# Substitutions in an antibody against the xRRM domain of a La-related protein 7 homolog

The surface of interest joins helices, an adjoining loop and a short strand on the xRRM domain of the La-related protein 7 homolog from Euplotes aediculatus. It offers a mixture of charged side chains, hydrophobic groups and backbone atoms.

Target sequence: ELSQSCFLKISKIPAGSKKYQIREALDCDRPSYIQYDDKETAVIRFKNSAMRTKFLESRNGAEILIKKNCVDIAKESNSKSFVNKYYQSCLIEEIDEATAQKIIKEIKDQRSSIDEIKA

Starting antibody Fv, heavy and light variable domains: VH: EVQLVQSGAEVKKPGSSVKVSCKASGGSSGYYQISWVRQAPGQGLEWMGGIYPTSGTTNYAQKFQGRVTITADESTSTAYMELSSLRSEDTAVYYCARKSIVYSSGSDYGPSWGQGTLVTVSS VL: NFMLTQPHSVSESPGKTVTISCTRSSGIIANSKVYWYQQRPGSAPTTVIYRSSQRPSGVPDRFSGSIDSSSNSASLTISGLKTEDEADYYCQSYDRKKGTDVFGGGTKLTVL

Here is the predicted structure of the unmutated complex.
């Protein structure tokens, strides 16, 4: 069931984002792993369902903000009004293990296909 | 859209306790917080506490710590707020509200509010 | 806990625009989401803005929410005011350190 899952899906990640930006935006203890398609979608696995629960409750609906890579931030940017202009709010969804493994496989298959073309 | 229906109005004496229920119908699965908010006559909204029904985690406003107990029964989709040692200043309308804390693929309605329960404490 | 300060009252004529402010006393307002509730006399609150800027289904697009980090405040803006918008409006945010919600004191909107 979704409540017992160790997984979250994060989508609408800004183009050009790197895995470390996702890790930093999560602002939590290290998850077991992050599987990221290098485009817009990542699957996050927590150590156990209790850790996922603690993360969800600590955020209480707060979204994950990642810098938009196609927009330069003005040098004077101490104003927090810049957040909406320069940062994108990512979507967080609960997913079960079966769905998570399907997405992870799709991401890995995409990378294997790319490697074959370059070889 | 979820609908929240609360129990009926109550008249209580000082020193007693009241327990108000909040039953959810409709809506989908997801991770939700149920909050209890009260409003004294002519006054604003005051948060009392909340519960995450799936985990049972509760948080209380400092003002009510020790006097309020919030519980939930997932099998009946019902949350409860019990306030003890009632005083005349506890006369208020008590509301429940339900807020999703994760994104849902369903319709976006924001937090839903119950209709309110008037609790009158008279000596 | 931090406080959320709203003006006690605001008024404006039908068809005009009002902005209701919600200023956070300590910490950074952008670190939590802000919710806006409308309460007509004798009625339960209803949500007009959630997650700082999102409108629930059924809420007219003349309602909008925003955050101004320089003043550490949230704003509810209602354009094209109608007499039916006359109500009390509350902002609400979340204290992540304490795990508690915080409500503003409320603003009475009068449409003259």
């Amino acid at each position: 069931e979704l409540s017992q899952s160790c997984f979250l899906k994060i989508s609408k990640i800004p183009a050009g984002s790197k895995k470390y930006q996702i890790r930093e935006a999560l602002d939590c203890d290290r998850p077991s792993y992050i599987q990221y398609d290098d485009k817009e979608t990542a699957v996050i696995r927590f150590k156990n369902s209790a850790m996922r629960t603690k993360f969800l409750e600590s955020r209480n609906g707060a979204e994950i903000l990642i810098k938009k890579n196609c927009v330069d931030i003005a040098k004077e940017s101490n104003s927090k009004s810049f957040v909406n202009k320069y940062y994108q709010s990512c979507l967080i969804e609960e997913i079960d293990e079966a769905t998570a493994q399907k997405i992870i496989k799709e991401i890995k298959d995409q990378r294997s296909s790319i490697d074959e073309i370059k070889a | 859209e979820v609908q929240l229906v609360q129990s009926g109005a109550e008249v209580k004496k000082p020193g007693s306790s009241v327990k108000v229920s909040c039953k959810a119908s409709g809506g989908s699965s997801g991770y939700y917080q149920i909050s209890w908010v009260r409003q004294a006559p002519g006054q604003g909204l005051e948060w009392m506490g909340g519960i995450y029904p799936t985990s049972g985690t509760t948080n209380y406003a400092q003002k009510f710590q020790g006097r309020v107990t919030i519980t939930a029964d997932e099998s009946t989709s019902t949350a409860y707020m019990e306030l003890s040692s009632l005083r005349s200043e506890d006369t208020a309308v008590y509301y429940c509200a339900r807020k999703s804390i994760v994104y849902s693929s369903g319709s976006d309605y924001g937090p839903s509010w119950g209709q309110g329960t008037l609790v009158t404490v008279s000596s | 806990n931090f406080m959320l300060t709203q003006p006690h009252s605001v008024s404006e004529s039908p068809g005009k625009t009002v902005t209701i402010s919600c200023t956070r006393s300590s910490g950074i307002i952008a670190n939590s989401k802000v919710y806006w509730y409308q309460q007509r006399p004798g009625s339960a609150p209803t949500t007009v803005i959630y997650r700082s800027s999102q409108r629930p289904s059924g809420v007219p697009d003349r309602f909008s929410g925003s955050i101004d980090s320089s003043s550490n405040s949230a704003s509810l803006t209602i354009s094209g005011l109608k007499t039916e918008d006359e109500a009390d409006y509350y902002c609400q945010s979340y204290d992540r350190k304490k795990g508690t919600d915080v409500f503003g004191g409320g603003t009475k909107l009068t449409v003259l």

Numbering is sequential along each chain. All structures and effects on binding are computed, not measured. Each mutant is made from the running best and compared with it.

## Heavy Phe52, Phe101 and Leu103

Phenylalanine in place of both heavy Tyr52 and heavy Ile101, with leucine in place of heavy Tyr103, is favored by the calculation. The starting antibody has no reliable placement on the target, but this mutant does.

Both new rings rest against target Glu57 and Asn60, and heavy Phe101 also reaches target Gly61. Heavy Leu103 spans helix and strand, touching target Leu56, Ile92 and Glu94. Nonpolar packing plausibly helps, though no single substitution can take the credit. All three carry forward.

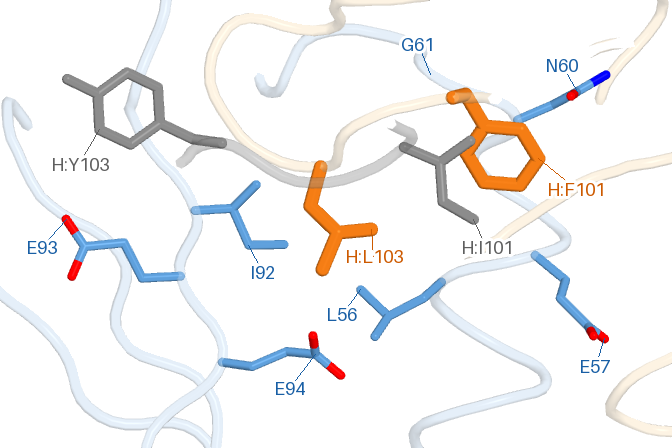
Phenylalanine in place of heavy Ile101 and leucine in place of heavy Tyr103 (old side chains gray, new orange), with target Leu56, Asn60 and Ile92 in blue. Dashes in these pictures mark polar contacts in a single prediction; some don't hold up in repeat predictions, and the text doesn't count them.

## Heavy Ser33 and Thr103, light Pro96

The calculation strongly disfavors serine in place of heavy Gln33, threonine in place of heavy Leu103 and proline in place of light Arg96.

In the running best, heavy Gln33 hydrogen-bonds to target Asn60, while light Arg96 forms a salt bridge with target Asp27 and bonds to the target Ser58 backbone. Serine has less reach, proline can make neither interaction, and threonine offers less packing surface than leucine. These are only possible causes, since the mutant cannot be placed reliably.

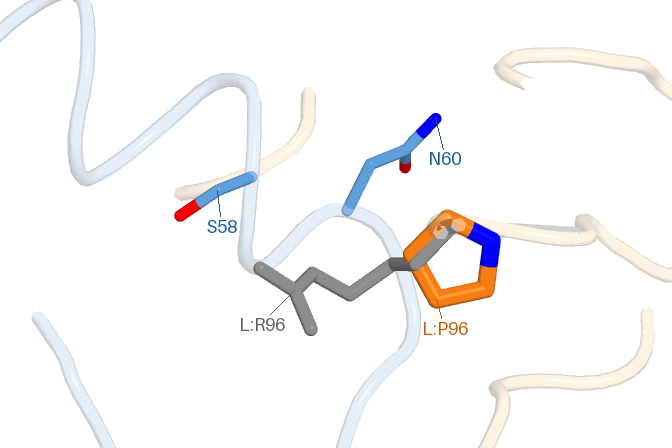
Proline in place of light Arg96, with target Ser58 and Asn60 and the old binder laid onto the new pose.

## Heavy Leu106, light Lys51 and Ala96

Leucine in place of heavy Gly106, lysine in place of light Arg51 and alanine in place of light Arg96 are together disfavored.

Heavy Gly106 has no persistent contact and light Arg51 only grazes target Glu63, so losing the polar contacts of light Arg96 is a plausible cost. The mutant's binding mode is too uncertain to confirm this.

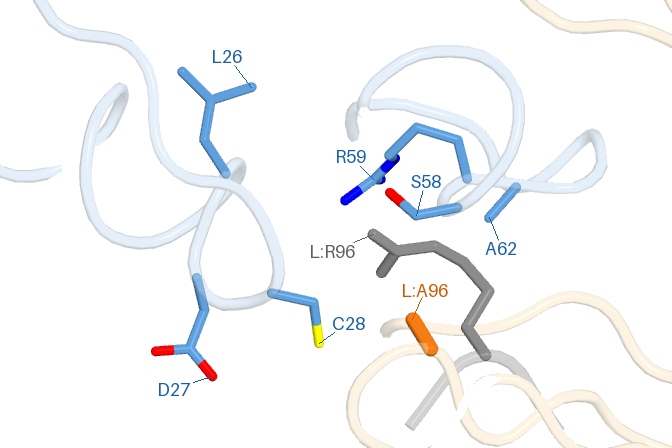
Alanine in place of light Arg96, with target Asp27, Ser58 and Arg59.

## Heavy Leu52 and Ile104, light Tyr97

With leucine in place of heavy Phe52, isoleucine in place of heavy Ser104 and tyrosine in place of light Lys97, the mutant is strongly disfavored.

Of the replaced residues, only heavy Phe52 makes substantial contact, against target Glu57 and Asn60. Its flat ring may matter, but no dependable structure emerges to show it.

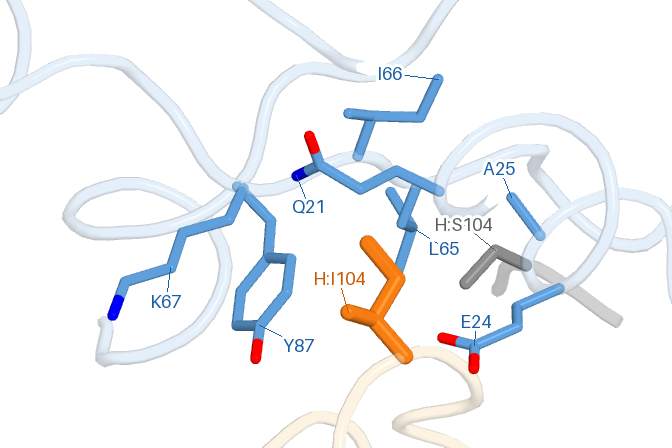
Isoleucine in place of heavy Ser104, with target Glu24, Leu65 and Tyr87 and the old binder laid onto the new pose.

## Heavy Tyr52 and Ile101

Restoring tyrosine in place of heavy Phe52 and isoleucine in place of heavy Phe101 is disfavored.

The tyrosine adds hydrogen bonds to target Asn60 and the target Glu57 backbone, and the isoleucine trades target Gly61 for Leu56. However, the antibody shifts: heavy Tyr31 leaves target Glu94 and bonds to Glu57, while heavy Thr54 loses target Thr53. Losses elsewhere may outweigh the new bonds.

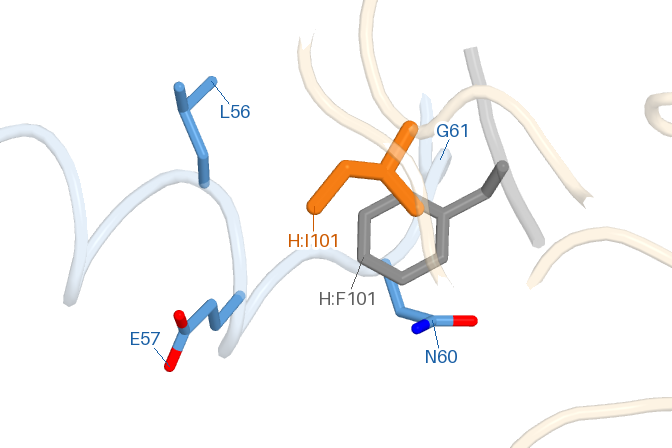
Isoleucine in place of heavy Phe101, with target Leu56, Glu57, Asn60 and Gly61.

## Heavy Arg57, light Phe31

The calculation is about neutral toward arginine in place of heavy Thr57 with phenylalanine in place of light Asn31.

Neither old residue makes much contact. The arginine forms a salt bridge with target Glu57 but lies against positively charged target Lys54, and the phenylalanine finds target Leu65 and Val83. As the antibody moves, gains and costs seem to cancel. Neither substitution is kept.

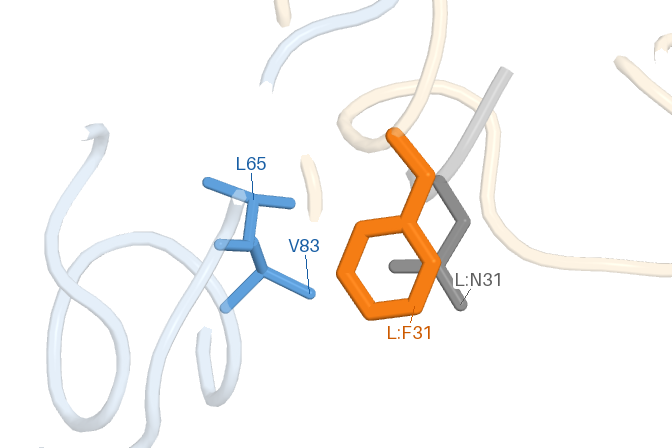
Phenylalanine in place of light Asn31, with target Leu65 and Val83.

## Heavy Ile101 and Asp103

Isoleucine in place of heavy Phe101, now with aspartate in place of heavy Leu103, is favored.

In a shifted pose, the isoleucine sits against target Leu56 and Asn60. Where leucine offered only packing, the aspartate touches target Leu91 and hydrogen-bonds to the target Ile92 backbone, including a main-chain pairing. This probably anchors the third heavy-chain binding loop to the strand, while heavy Val102 helps cover target Leu56. Both substitutions join the running best.

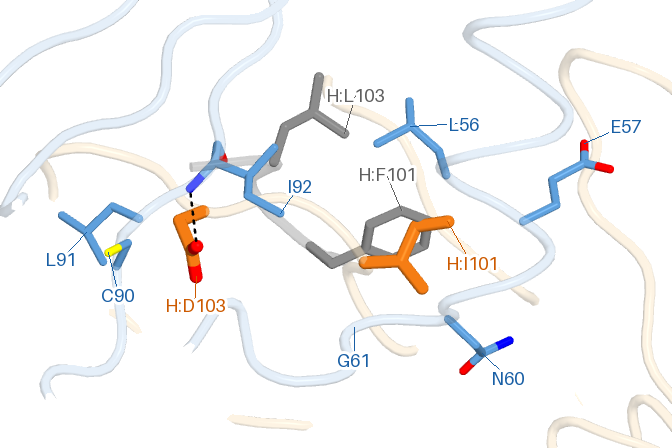
Aspartate in place of heavy Leu103 and isoleucine in place of heavy Phe101, with target Leu56, Leu91 and Ile92 and the old binder laid onto the new pose.

## Heavy Tyr52, light Ala33

The calculation strongly favors tyrosine in place of heavy Phe52 with alanine in place of light Lys33.

The ring stays against target Glu57, and the added hydroxyl allows bonds to that residue's backbone and to target Asn60. Alanine gives up the lysine's packing and its bond to the target Gly61 backbone, but light Arg51 now bonds there and heavy Ile101 gains contact. Light Tyr94 also bonds to the target Glu57 backbone.

Trimming the lysine may let its neighbors settle around the target loop. Both substitutions carry forward, with their separate contributions unresolved.

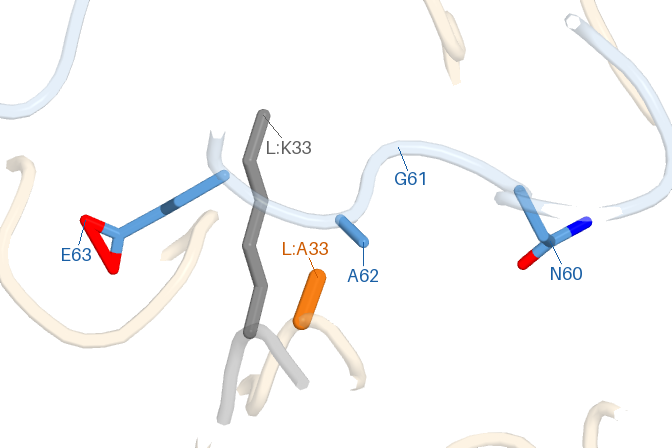
Alanine in place of light Lys33, with target Asn60, Gly61, Ala62 and Glu63.

## Heavy Phe52 and Phe101

Phenylalanine in place of both heavy Tyr52 and heavy Ile101 is strongly disfavored.

The tyrosine's hydrogen bonds vanish, heavy position 101 loses target Leu56, and heavy Gln33 and Lys99 stop bonding to target Asn60. Stripping that amide of partners is a likely cost. The same rings belong to the first favored mutant, so their value appears to depend on their surroundings.

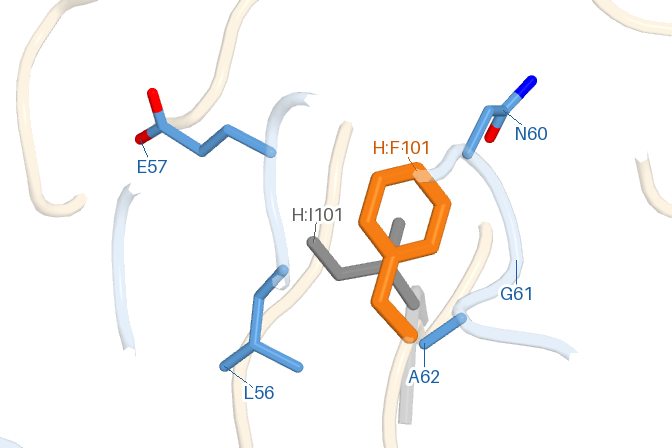
Phenylalanine in place of heavy Ile101, with target Leu56, Asn60 and Gly61.

## Heavy Leu31, His33 and Asn52

Leucine in place of heavy Tyr31, histidine in place of heavy Gln33 and asparagine in place of heavy Tyr52 are strongly disfavored as a set.

Heavy Tyr31 normally lies across target Leu56, Glu57 and Glu94, and the other two bond to target Asn60. Disturbing this cluster may explain why the antibody finds no convincing position.

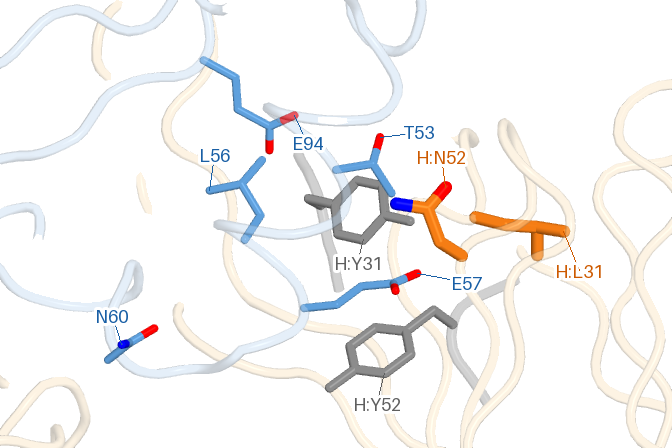
Asparagine in place of heavy Tyr52 and leucine in place of heavy Tyr31, with target Glu57, Asn60 and Glu94.

## Heavy His52 and Ser54

The calculation disfavors histidine in place of heavy Tyr52 with serine in place of heavy Thr54.

Histidine still touches target Glu57 but lacks the tyrosine's hydrogen bonds, probably because it is shorter. Serine loses only a glancing contact with target Ser3. New light-chain bonds to target Glu63 and Asn84 apparently do not compensate.

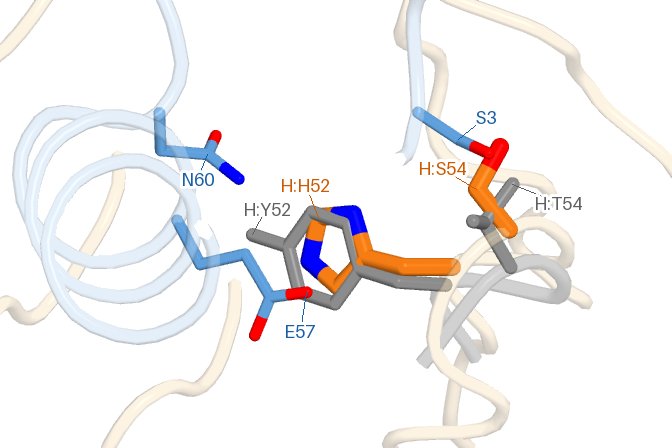
Histidine in place of heavy Tyr52 and serine in place of heavy Thr54, with target Ser3, Glu57 and Asn60.

## Heavy Leu103, light Tyr33

Leucine in place of heavy Asp103, paired with tyrosine in place of light Ala33, is strongly disfavored.

The leucine merely brushes the strand, losing the bonds to target Ile92. The new tyrosine covers target Gly61, Ala62 and Glu63, yet heavy Ile101 loses target Gly61 and heavy Tyr52 loses its bond to target Glu57. A released strand and a crowded loop could both contribute.

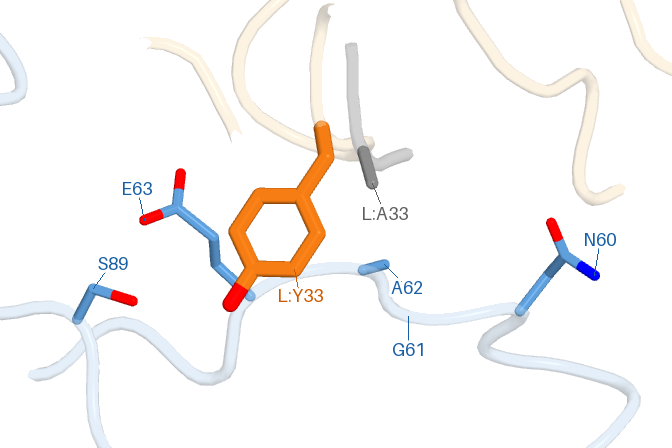
Tyrosine in place of light Ala33, with target Gly61, Ala62 and Glu63.

## Heavy Ala52 and Gly103, light Trp31

A mutant with alanine in place of heavy Tyr52, glycine in place of heavy Asp103 and tryptophan in place of light Asn31 is strongly disfavored.

It removes side chains that hold both helix and strand, and adds bulk where asparagine only skims target Ala62. Its placement is unresolved, so the lost anchors remain an inferred cause.

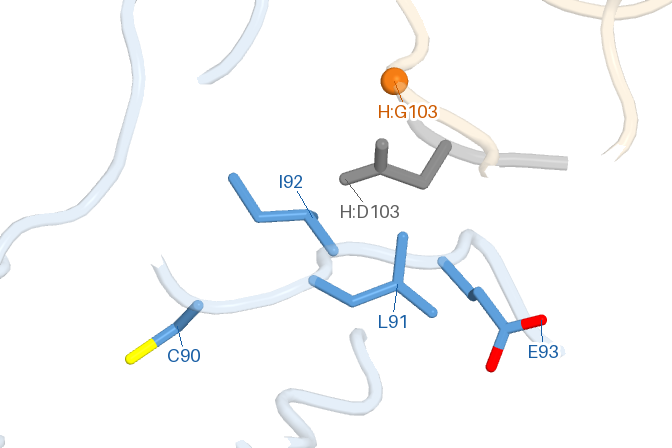
Glycine in place of heavy Asp103, with target Cys90, Leu91, Ile92 and Glu93.

## Heavy Arg57, light Trp32 and Ala96

Arginine in place of heavy Thr57, tryptophan in place of light Ser32 and alanine in place of light Arg96 are strongly disfavored by the calculation.

The new arginine replaces a hydrogen bond to target Glu57 with a salt bridge. Tryptophan presses against target Arg59 and Ala62, where serine made little contact. Alanine removes a like-charge pairing with target Arg59, but also the packing there and the bond to the target Ser58 backbone. Those losses may dominate, though the contacts do not clearly explain so large a drop.

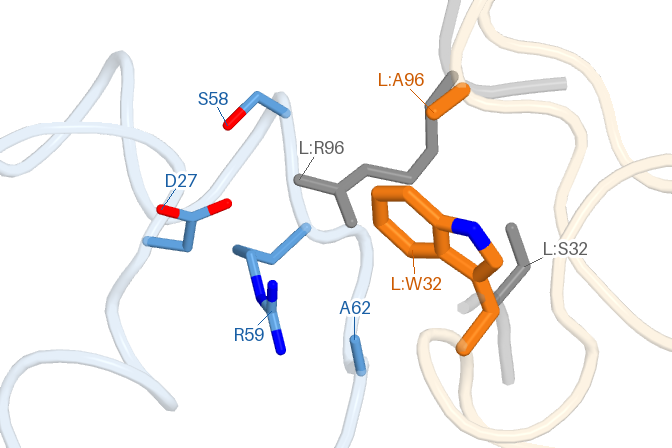
Alanine in place of light Arg96 and tryptophan in place of light Ser32, with target Ser58, Arg59 and Ala62.

## What this target wants from a binder

The overall best has aspartate in place of heavy Tyr103 and alanine in place of light Lys33, with heavy Tyr52 and Ile101 back as they began. The calculation strongly favors it over the start and models its interface with confidence.

Final sequence: VH: EVQLVQSGAEVKKPGSSVKVSCKASGGSSGYYQISWVRQAPGQGLEWMGGIYPTSGTTNYAQKFQGRVTITADESTSTAYMELSSLRSEDTAVYYCARKSIVDSSGSDYGPSWGQGTLVTVSS VL: NFMLTQPHSVSESPGKTVTISCTRSSGIIANSAVYWYQQRPGSAPTTVIYRSSQRPSGVPDRFSGSIDSSSNSASLTISGLKTEDEADYYCQSYDRKKGTDVFGGGTKLTVL

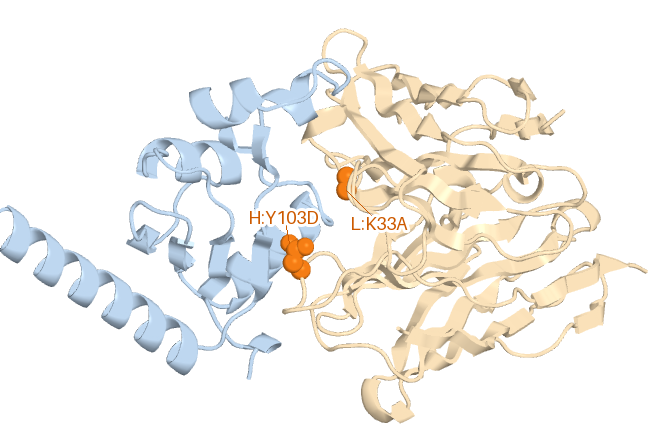
The whole final complex, target pale blue and binder pale orange, with side chains that differ from the start as orange spheres.

The predictions favor surrounding target Glu57 and Asn60 with side chains that both pack and hydrogen-bond. Heavy Tyr31, heavy Tyr52 and light Tyr94 do this, supported by polar heavy Gln33, Ser55, Thr57 and Lys99. Aliphatic heavy Ile101 and Val102 cover target Leu56, and the short, polar heavy Asp103 engages the strand backbone at target Ile92.

On the light chain, the predictions favor a small residue at position 33, with Arg51 and Arg96 bonding to the backbone of target Gly61 and Ser58, respectively. Framework residues light Gly65 and Ile67 extend the interface to target Asn84 and Val83.

Within this arrangement, the predictions argue against replacing heavy Tyr52, heavy Asp103 or light Arg96, and against aromatic bulk at heavy position 101 or light position 33. Each warning rests on combined substitutions, so no single position's effect is isolated.